# Designing a minibinder against RuvA

The target is the Holliday junction branch migration complex subunit RuvA from Acidobacteriota.

Target sequence: MIGRLEGQLQQLDPGTVLIDAGGVGYLVSTTLRSWESFGADDHASLWIHTSVRDDAIVLFGFPDRSELGAFERLIGISGVGPRIALAVLSGMSPGQLAEAVETGDFPRIQRTPGVGRKTAERIVLELKGRLDHVGTVGESDPALDAVSALVNLGYSEREASRAVNAARILPEADGLGGLIRQALQILTS

Starting binder: SLRKRFLRFMRRFYGDDEDALFGYGEEDDEDDDEFEAKIERERKKNPEGYAMLEQYFDRFAARLQ

Folding the sequences together gives this model.
Amino acid sequence: MIGRLEGQLQQLDPGTVLIDAGGVGYLVSTTLRSWESFGADDHASLWIHTSVRDDAIVLFGFPDRSELGAFERLIGISGVGPRIALAVLSGMSPGQLAEAVETGDFPRIQRTPGVGRKTAERIVLELKGRLDHVGTVGESDPALDAVSALVNLGYSEREASRAVNAARILPEADGLGGLIRQALQILTS
Amino acid sequence: SLRKRFLRFMRRFYGDDEDALFGYGEEDDEDDDEFEAKIERERKKNPEGYAMLEQYFDRFAARLQ
Repeated sequence: MIGRLEGQLQQLDPGTVLIDAGGVGYLVSTTLRSWESFGADDHASLWIHTSVRDDAIVLFGFPDRSELGAFERLIGISGVGPRIALAVLSGMSPGQLAEAVETGDFPRIQRTPGVGRKTAERIVLELKGRLDHVGTVGESDPALDAVSALVNLGYSEREASRAVNAARILPEADGLGGLIRQALQILTS
Repeated sequence: SLRKRFLRFMRRFYGDDEDALFGYGEEDDEDDDEFEAKIERERKKNPEGYAMLEQYFDRFAARLQ
């Protein structure tokens, strides 16, 4: 199982990247949103879902664990495979997906290429209440990234959110790393 | 050609095989003309989804020039 890749990234066709990690070039499928978001710096770090097939190992890459988690929950739904899951997350952030699921807005999910009404309804039904910490808006908010990092360390979403909100007013909470450090001090004190 | 690149891109989303993401699951035996007819039918069913894909491809295609 490959869980993470870090190295020099080269964009290929939309939705595909090559990551050179230690002289090995890995082909990785991403969402269109992720693919387009890679910056001028060619260095990248991606969380990986490994899919083993009879004739291939297929890698799916995500910029954070929140998006990886959304992908893995989607592919767990009967009738939803990696192609449909990538399509959904190409048109919607994890936060937007969580919002649509929690409000029962299957028509919004149905706008995804290749997703019909039955599949969109099933996604809403199966994911309701299961998209941790992405149920809030503001997917570009550093506070949400900090909360996600703390949840990945084993704190509850409620604890993590409270600590991050308390930390973000502190002058020492400069940038994502500073925010996480200050929130951790609150959680451990 | 740009048409060939576009159809390859669209097969990642509208192809018949869930495993067709890197060419290893490309089990679509349809020729390009049949596939174009298929995605035109999908466009009519879901014009917003089709437009999203078209916009991504257009931005990619602009980089090739």

All structures and binding outcomes here are computed predictions, not assay results.

## Design 1

The starting binder is our first template, the best design so far. With the swaps F9Y, Y56D and F60N, it is expected to be a far weaker binder. The original rings cover target D13, P14, L32, W35 and E36, whereas the variant cannot be placed reliably. Trading two rings for small polar groups probably sacrifices hydrophobic packing.

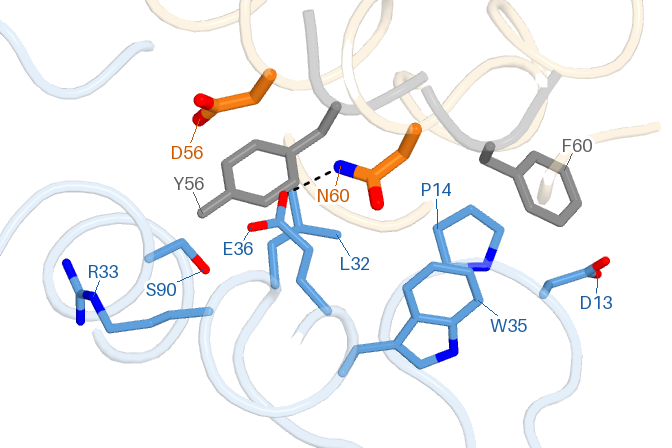
F60N and Y56D near target P14, L32 and W35, with old side chains gray, new ones orange and target residues blue. Only one of the repeated predictions is pictured each time, with dashes for its possible hydrogen bonds; some don't hold up in repeat predictions, and the text doesn't count them.

## Design 2

F9I and F60I together also give a far weaker predicted binder. The template's phenylalanines lie against target P14, L32 and W35, while the variant's placement is uncertain. Isoleucine is hydrophobic too, so shape may matter at one or both positions.

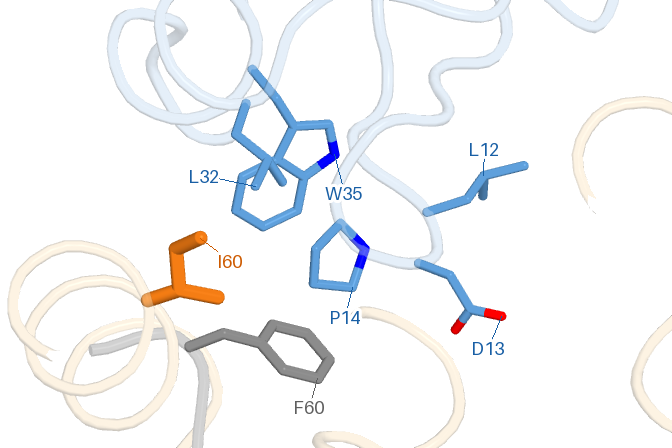
F60I beside target D13, P14 and W35.

## Design 3

A20D, E42R and Y56R leave expected binding about unchanged, so the template stays. Binder R56 keeps the tyrosine's packing against target L32 and E36, adding a salt bridge to E36 and a hydrogen bond to the S90 backbone. A ring therefore seems optional here. The other two new residues only graze the target.

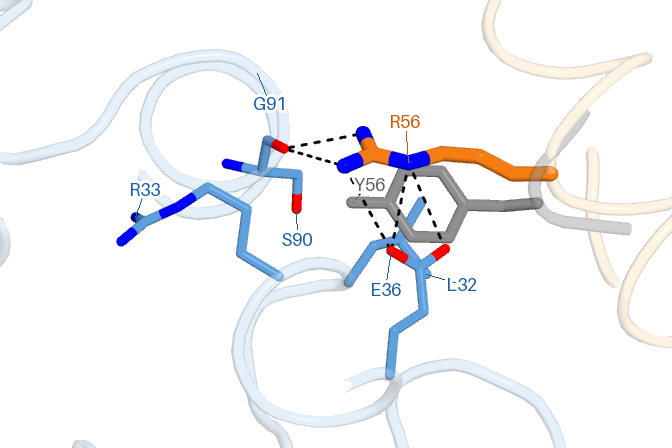
Y56R beside target L32, E36 and S90.

## Design 4

The design carrying F9Y, L21F and L53N is expected to be a much weaker binder. In the template, L21 rests on target P82 and R83, and L53 on target P113. No dependable arrangement emerges for the variant, so its contacts cannot single out a cause.

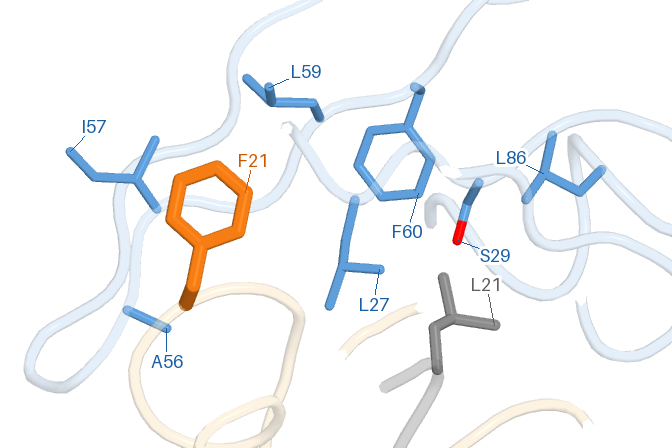
L21F, overlaid on the template's pose, near target S29, F60 and L86.

## Design 5

With F9A, E18D and Y24Q, we expect a stronger binder, and it becomes the template. Binder D18 keeps the glutamate's hydrogen bond to the target R83 backbone and also nestles against G81 and P82. Loop residue Q24 bonds to target D55, where tyrosine had no lasting contact. Binder A9 gives up packing on target P14 and L32, suggesting that ring is dispensable. No swap can take sole credit.

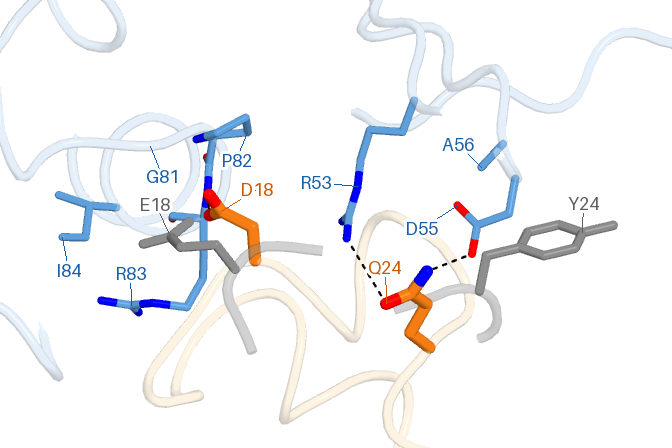
E18D and Y24Q near target D55, G81, P82 and R83.

## Design 6

A weaker binder is predicted from F13V and R59G. In helix 1, F13 spans target G15, L32 and L86, but the smaller valine packs only against L32. In helix 4, glycine removes the salt bridge to target E36 and may loosen the helix. Either swap could be responsible.

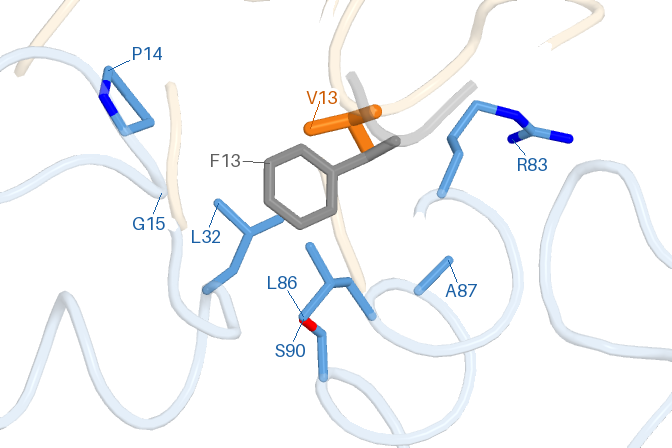
F13V among target G15, L32 and L86.

## Design 7

M10L, D17S and F60W are expected to make a stronger binder, and all three carry forward. Like the phenylalanine, W60 in helix 4 meets target D13, P14 and W35, and its larger ring may cover them better. Binder L10 and S17 make no lasting contact, but D19 gains a bond to the target R83 backbone, so indirect effects are also possible.

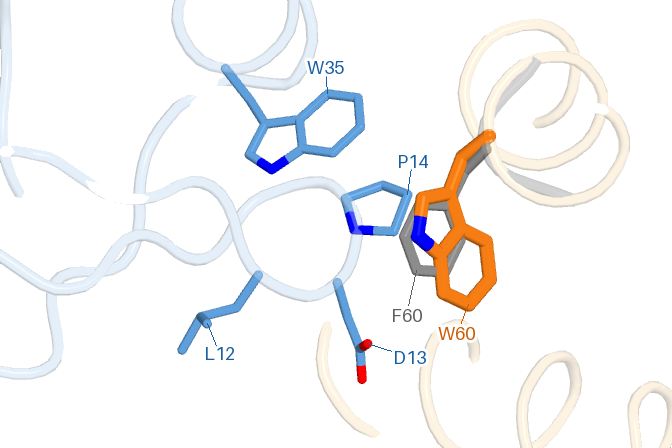
F60W against target D13, P14 and W35.

## Design 8

After I39L, D58E and A61L, the binder is expected to be about as strong as the template, which we keep. These positions in helices 3 and 4 stay off the interface before and after.

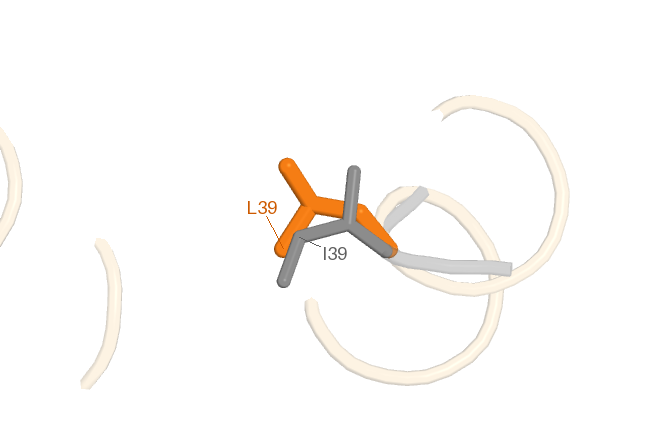
I39L, with no target residue close enough to draw.

## Design 9

Combining I39L, E54D and D58E yields a far weaker predicted binder. None engages the target, yet the binder shifts and its D19 loses contacts with target P82 and the R83 backbone. The swapped residues' contacts do not explain this.

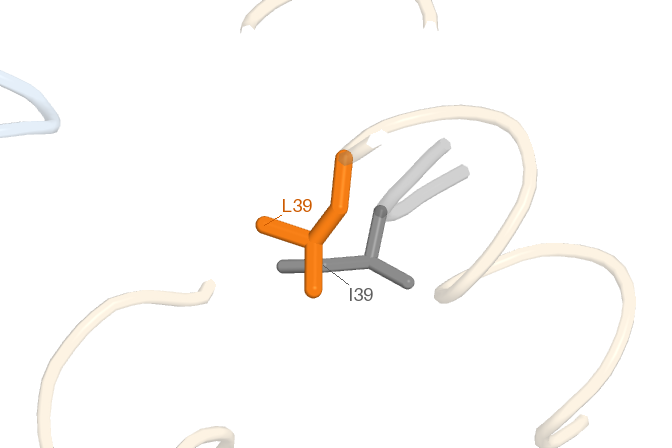
I39L, shown without any nearby target residue.

## Design 10

A9I, N46I and F57M are expected to produce a much weaker binder. Loop residue N46 trades its hydrogen bond to the target R111 backbone for isoleucine packing on R111 and P113. Binder M57 keeps target P14 but loses L32, while I9 adds contact with target P14. The new nonpolar contacts apparently fail to offset the losses.

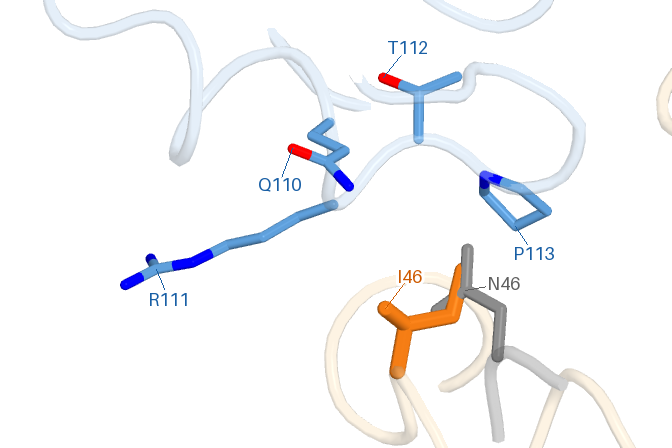
N46I beside target R111, T112 and P113.

## Design 11

With F13Y, Y14Q and L21K, the prediction is a weaker binder. Binder Y13 adds packing and a hydrogen bond to the target T30 backbone, and position 14 remains peripheral. However, L21 in helix 2 sits against target R83, A87 and P113, whereas lysine only brushes R83. A positive charge beside that arginine may be unfavorable.

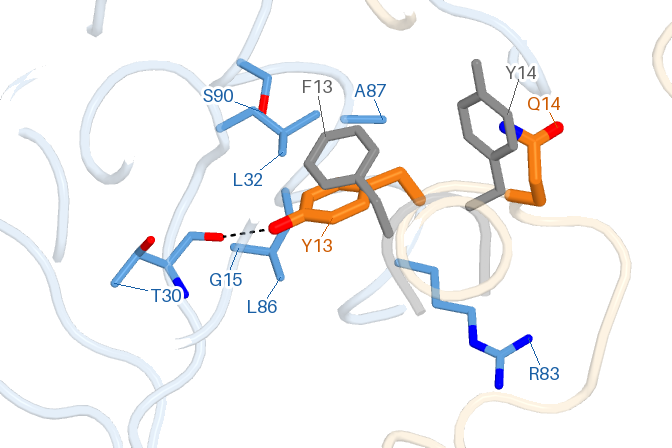
F13Y and Y14Q near target T30, L32 and R83, with the template overlaid on the variant's pose.

## Design 12

K4R with D58E is expected to give a far weaker binder. Both swaps preserve charge, and neither position engages the target before or after. Binder D19 again loses its hold on target P82 and R83, but the link to these swaps is unclear.

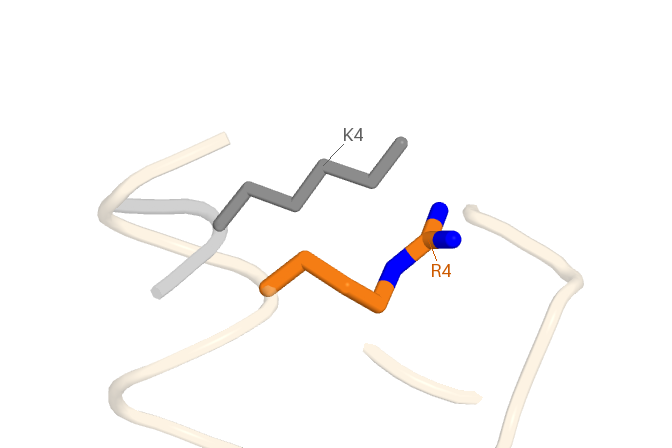
K4R, with no target residue within drawing range.

## Design 13

L21D, W60Y and A61L make for a much weaker predicted binder. Aspartate abandons the leucine's packing on target R83, A87 and P113, a plausible cause. Binder Y60 still meets target P14 and W35 and now hydrogen-bonds to D13, while L61 stays off the interface.

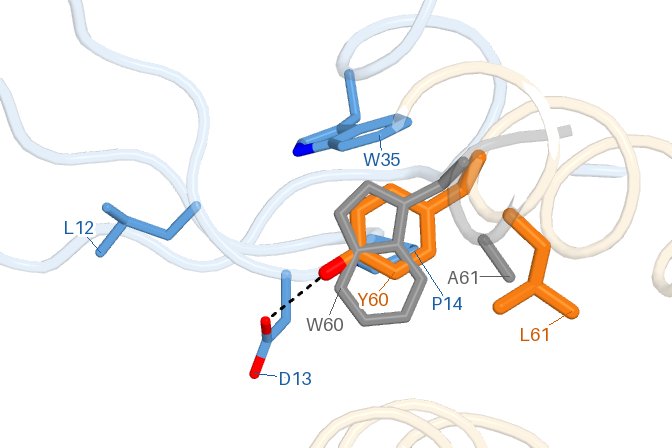
W60Y and A61L with target D13, P14 and W35.

## Design 14

The design with F6Y and E54D is expected to be a stronger binder and becomes the template. Neither position contacts the target steadily, before or after, so the benefit is presumably indirect. Elsewhere, binder R5 regains a salt bridge to target D13, and binder R12 bonds to target S29. The D19 contacts lost in design 9 vanish here too, so their loss alone is a poor guide.

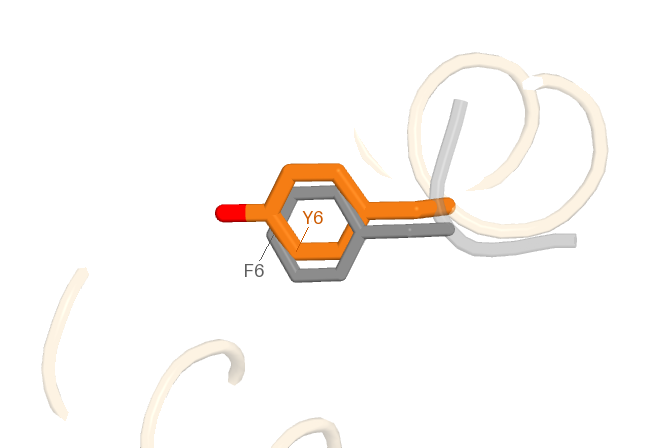
F6Y, with no target residue near enough to show.

## Design 15

We expect a far weaker binder from Y14D, D18Y and L53I. Binder D18 ties together target R53, G81, P82 and the R83 backbone, and tyrosine keeps none of this. Binder D14 loses target P113, and I53 loses target A87 and S90. Any of these losses could contribute.

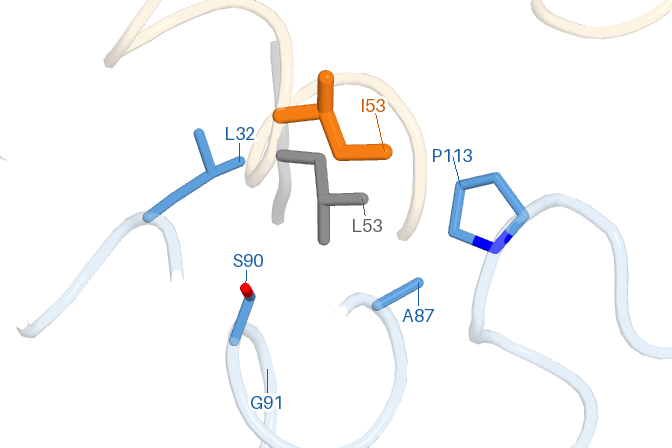
L53I among target L32, A87, S90 and P113.

## Design 16

F13D plus F22M is predicted to be a much weaker binder. It docks differently, with the new aspartate leaving target L32 and L86 to bond with the backbone of G81, R83 and I84. Methionine retains none of the ring's packing on target S51, R53, V58 and P82. The added polar bonds seem a poor substitute for two aromatic anchors.

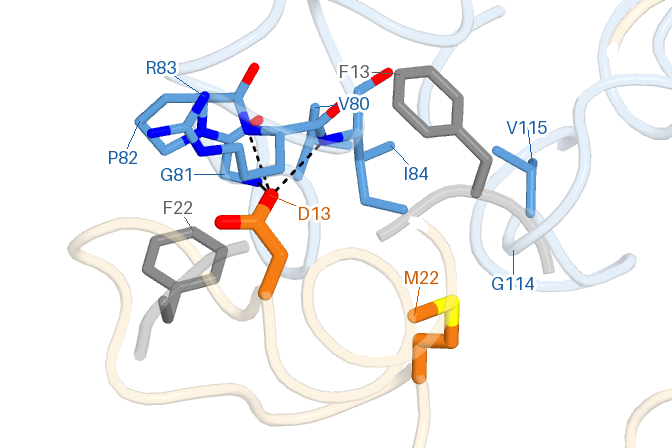
F13D and F22M with target G81, R83 and I84, the template overlaid on the variant's pose.

## Design 17

With L21D, Y50F and M52F, a far weaker binder is expected. Binder L21 fits against target F60, P82, R83 and L86, and aspartate loses them all, echoing design 13. Binder F50 keeps target P113, while F52 keeps target G91 but loses R111. Charge probably suits the largely nonpolar site around position 21 poorly.

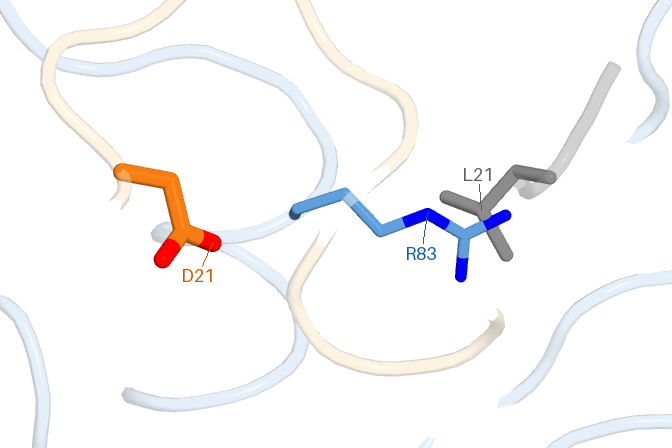
L21D and target R83, with the template overlaid on the variant's pose.

## Design 18

R12G, N46E and Y50L are expected to leave a much weaker binder. Glycine removes the arginine's hydrogen bonds to target T16 and S29, and glutamate loses the bond to the target R111 backbone. Binder L50 still covers target P113, so the lost polar links are the likelier cause.

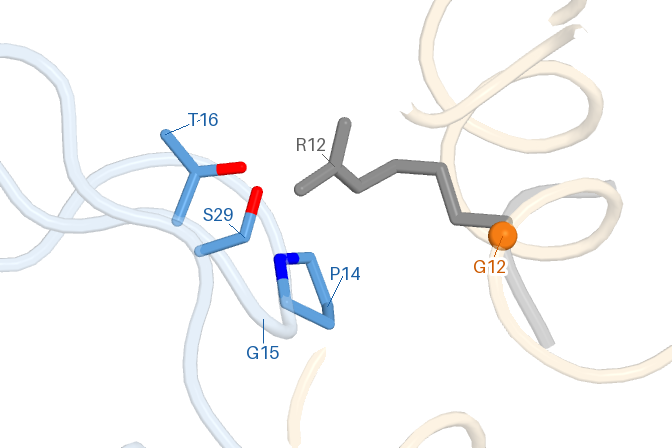
R12G near target T16 and S29.

## What this target wants from a binder

The best is design 14, expected to be a far stronger binder than the start, with a confidently modelled interface. It carries F6Y, F9A, M10L, D17S, E18D, Y24Q, E54D and F60W.

Final sequence: SLRKRYLRALRRFYGDSDDALFGQGEEDDEDDDEFEAKIERERKKNPEGYAMLDQYFDRWAARLQ

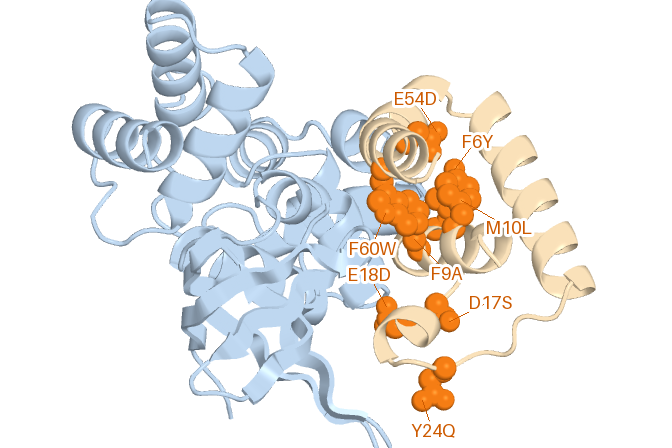
The final complex, with the target pale blue, the binder pale orange and side chains changed from the start as orange spheres.

The predictions favor a spread of hydrophobic anchors: F13 on target L32 and L86, L21 on target F60 and P82, F22 on target V58, L53 and F57 around target L32, and a large ring, W60, on target P14 and W35. Binder position 56 tolerates tyrosine or arginine, and alanine suffices at 9.

Around these, they favor specific polar partners: a short acid at 18 for target R53 and the R83 backbone, amides at 24 and 46 for target D55 and the R111 backbone, and arginines at 5, 12 and 59 for target D13, T16 and E36, respectively.

They disfavor charge at binder position 21, small side chains at 13, non-aromatic residues at 60, and losing the hydrogen bonds at 12, 18 or 46. Because swaps come in groups, these preferences are inferences, and even conservative changes away from the interface can sharply alter predicted binding.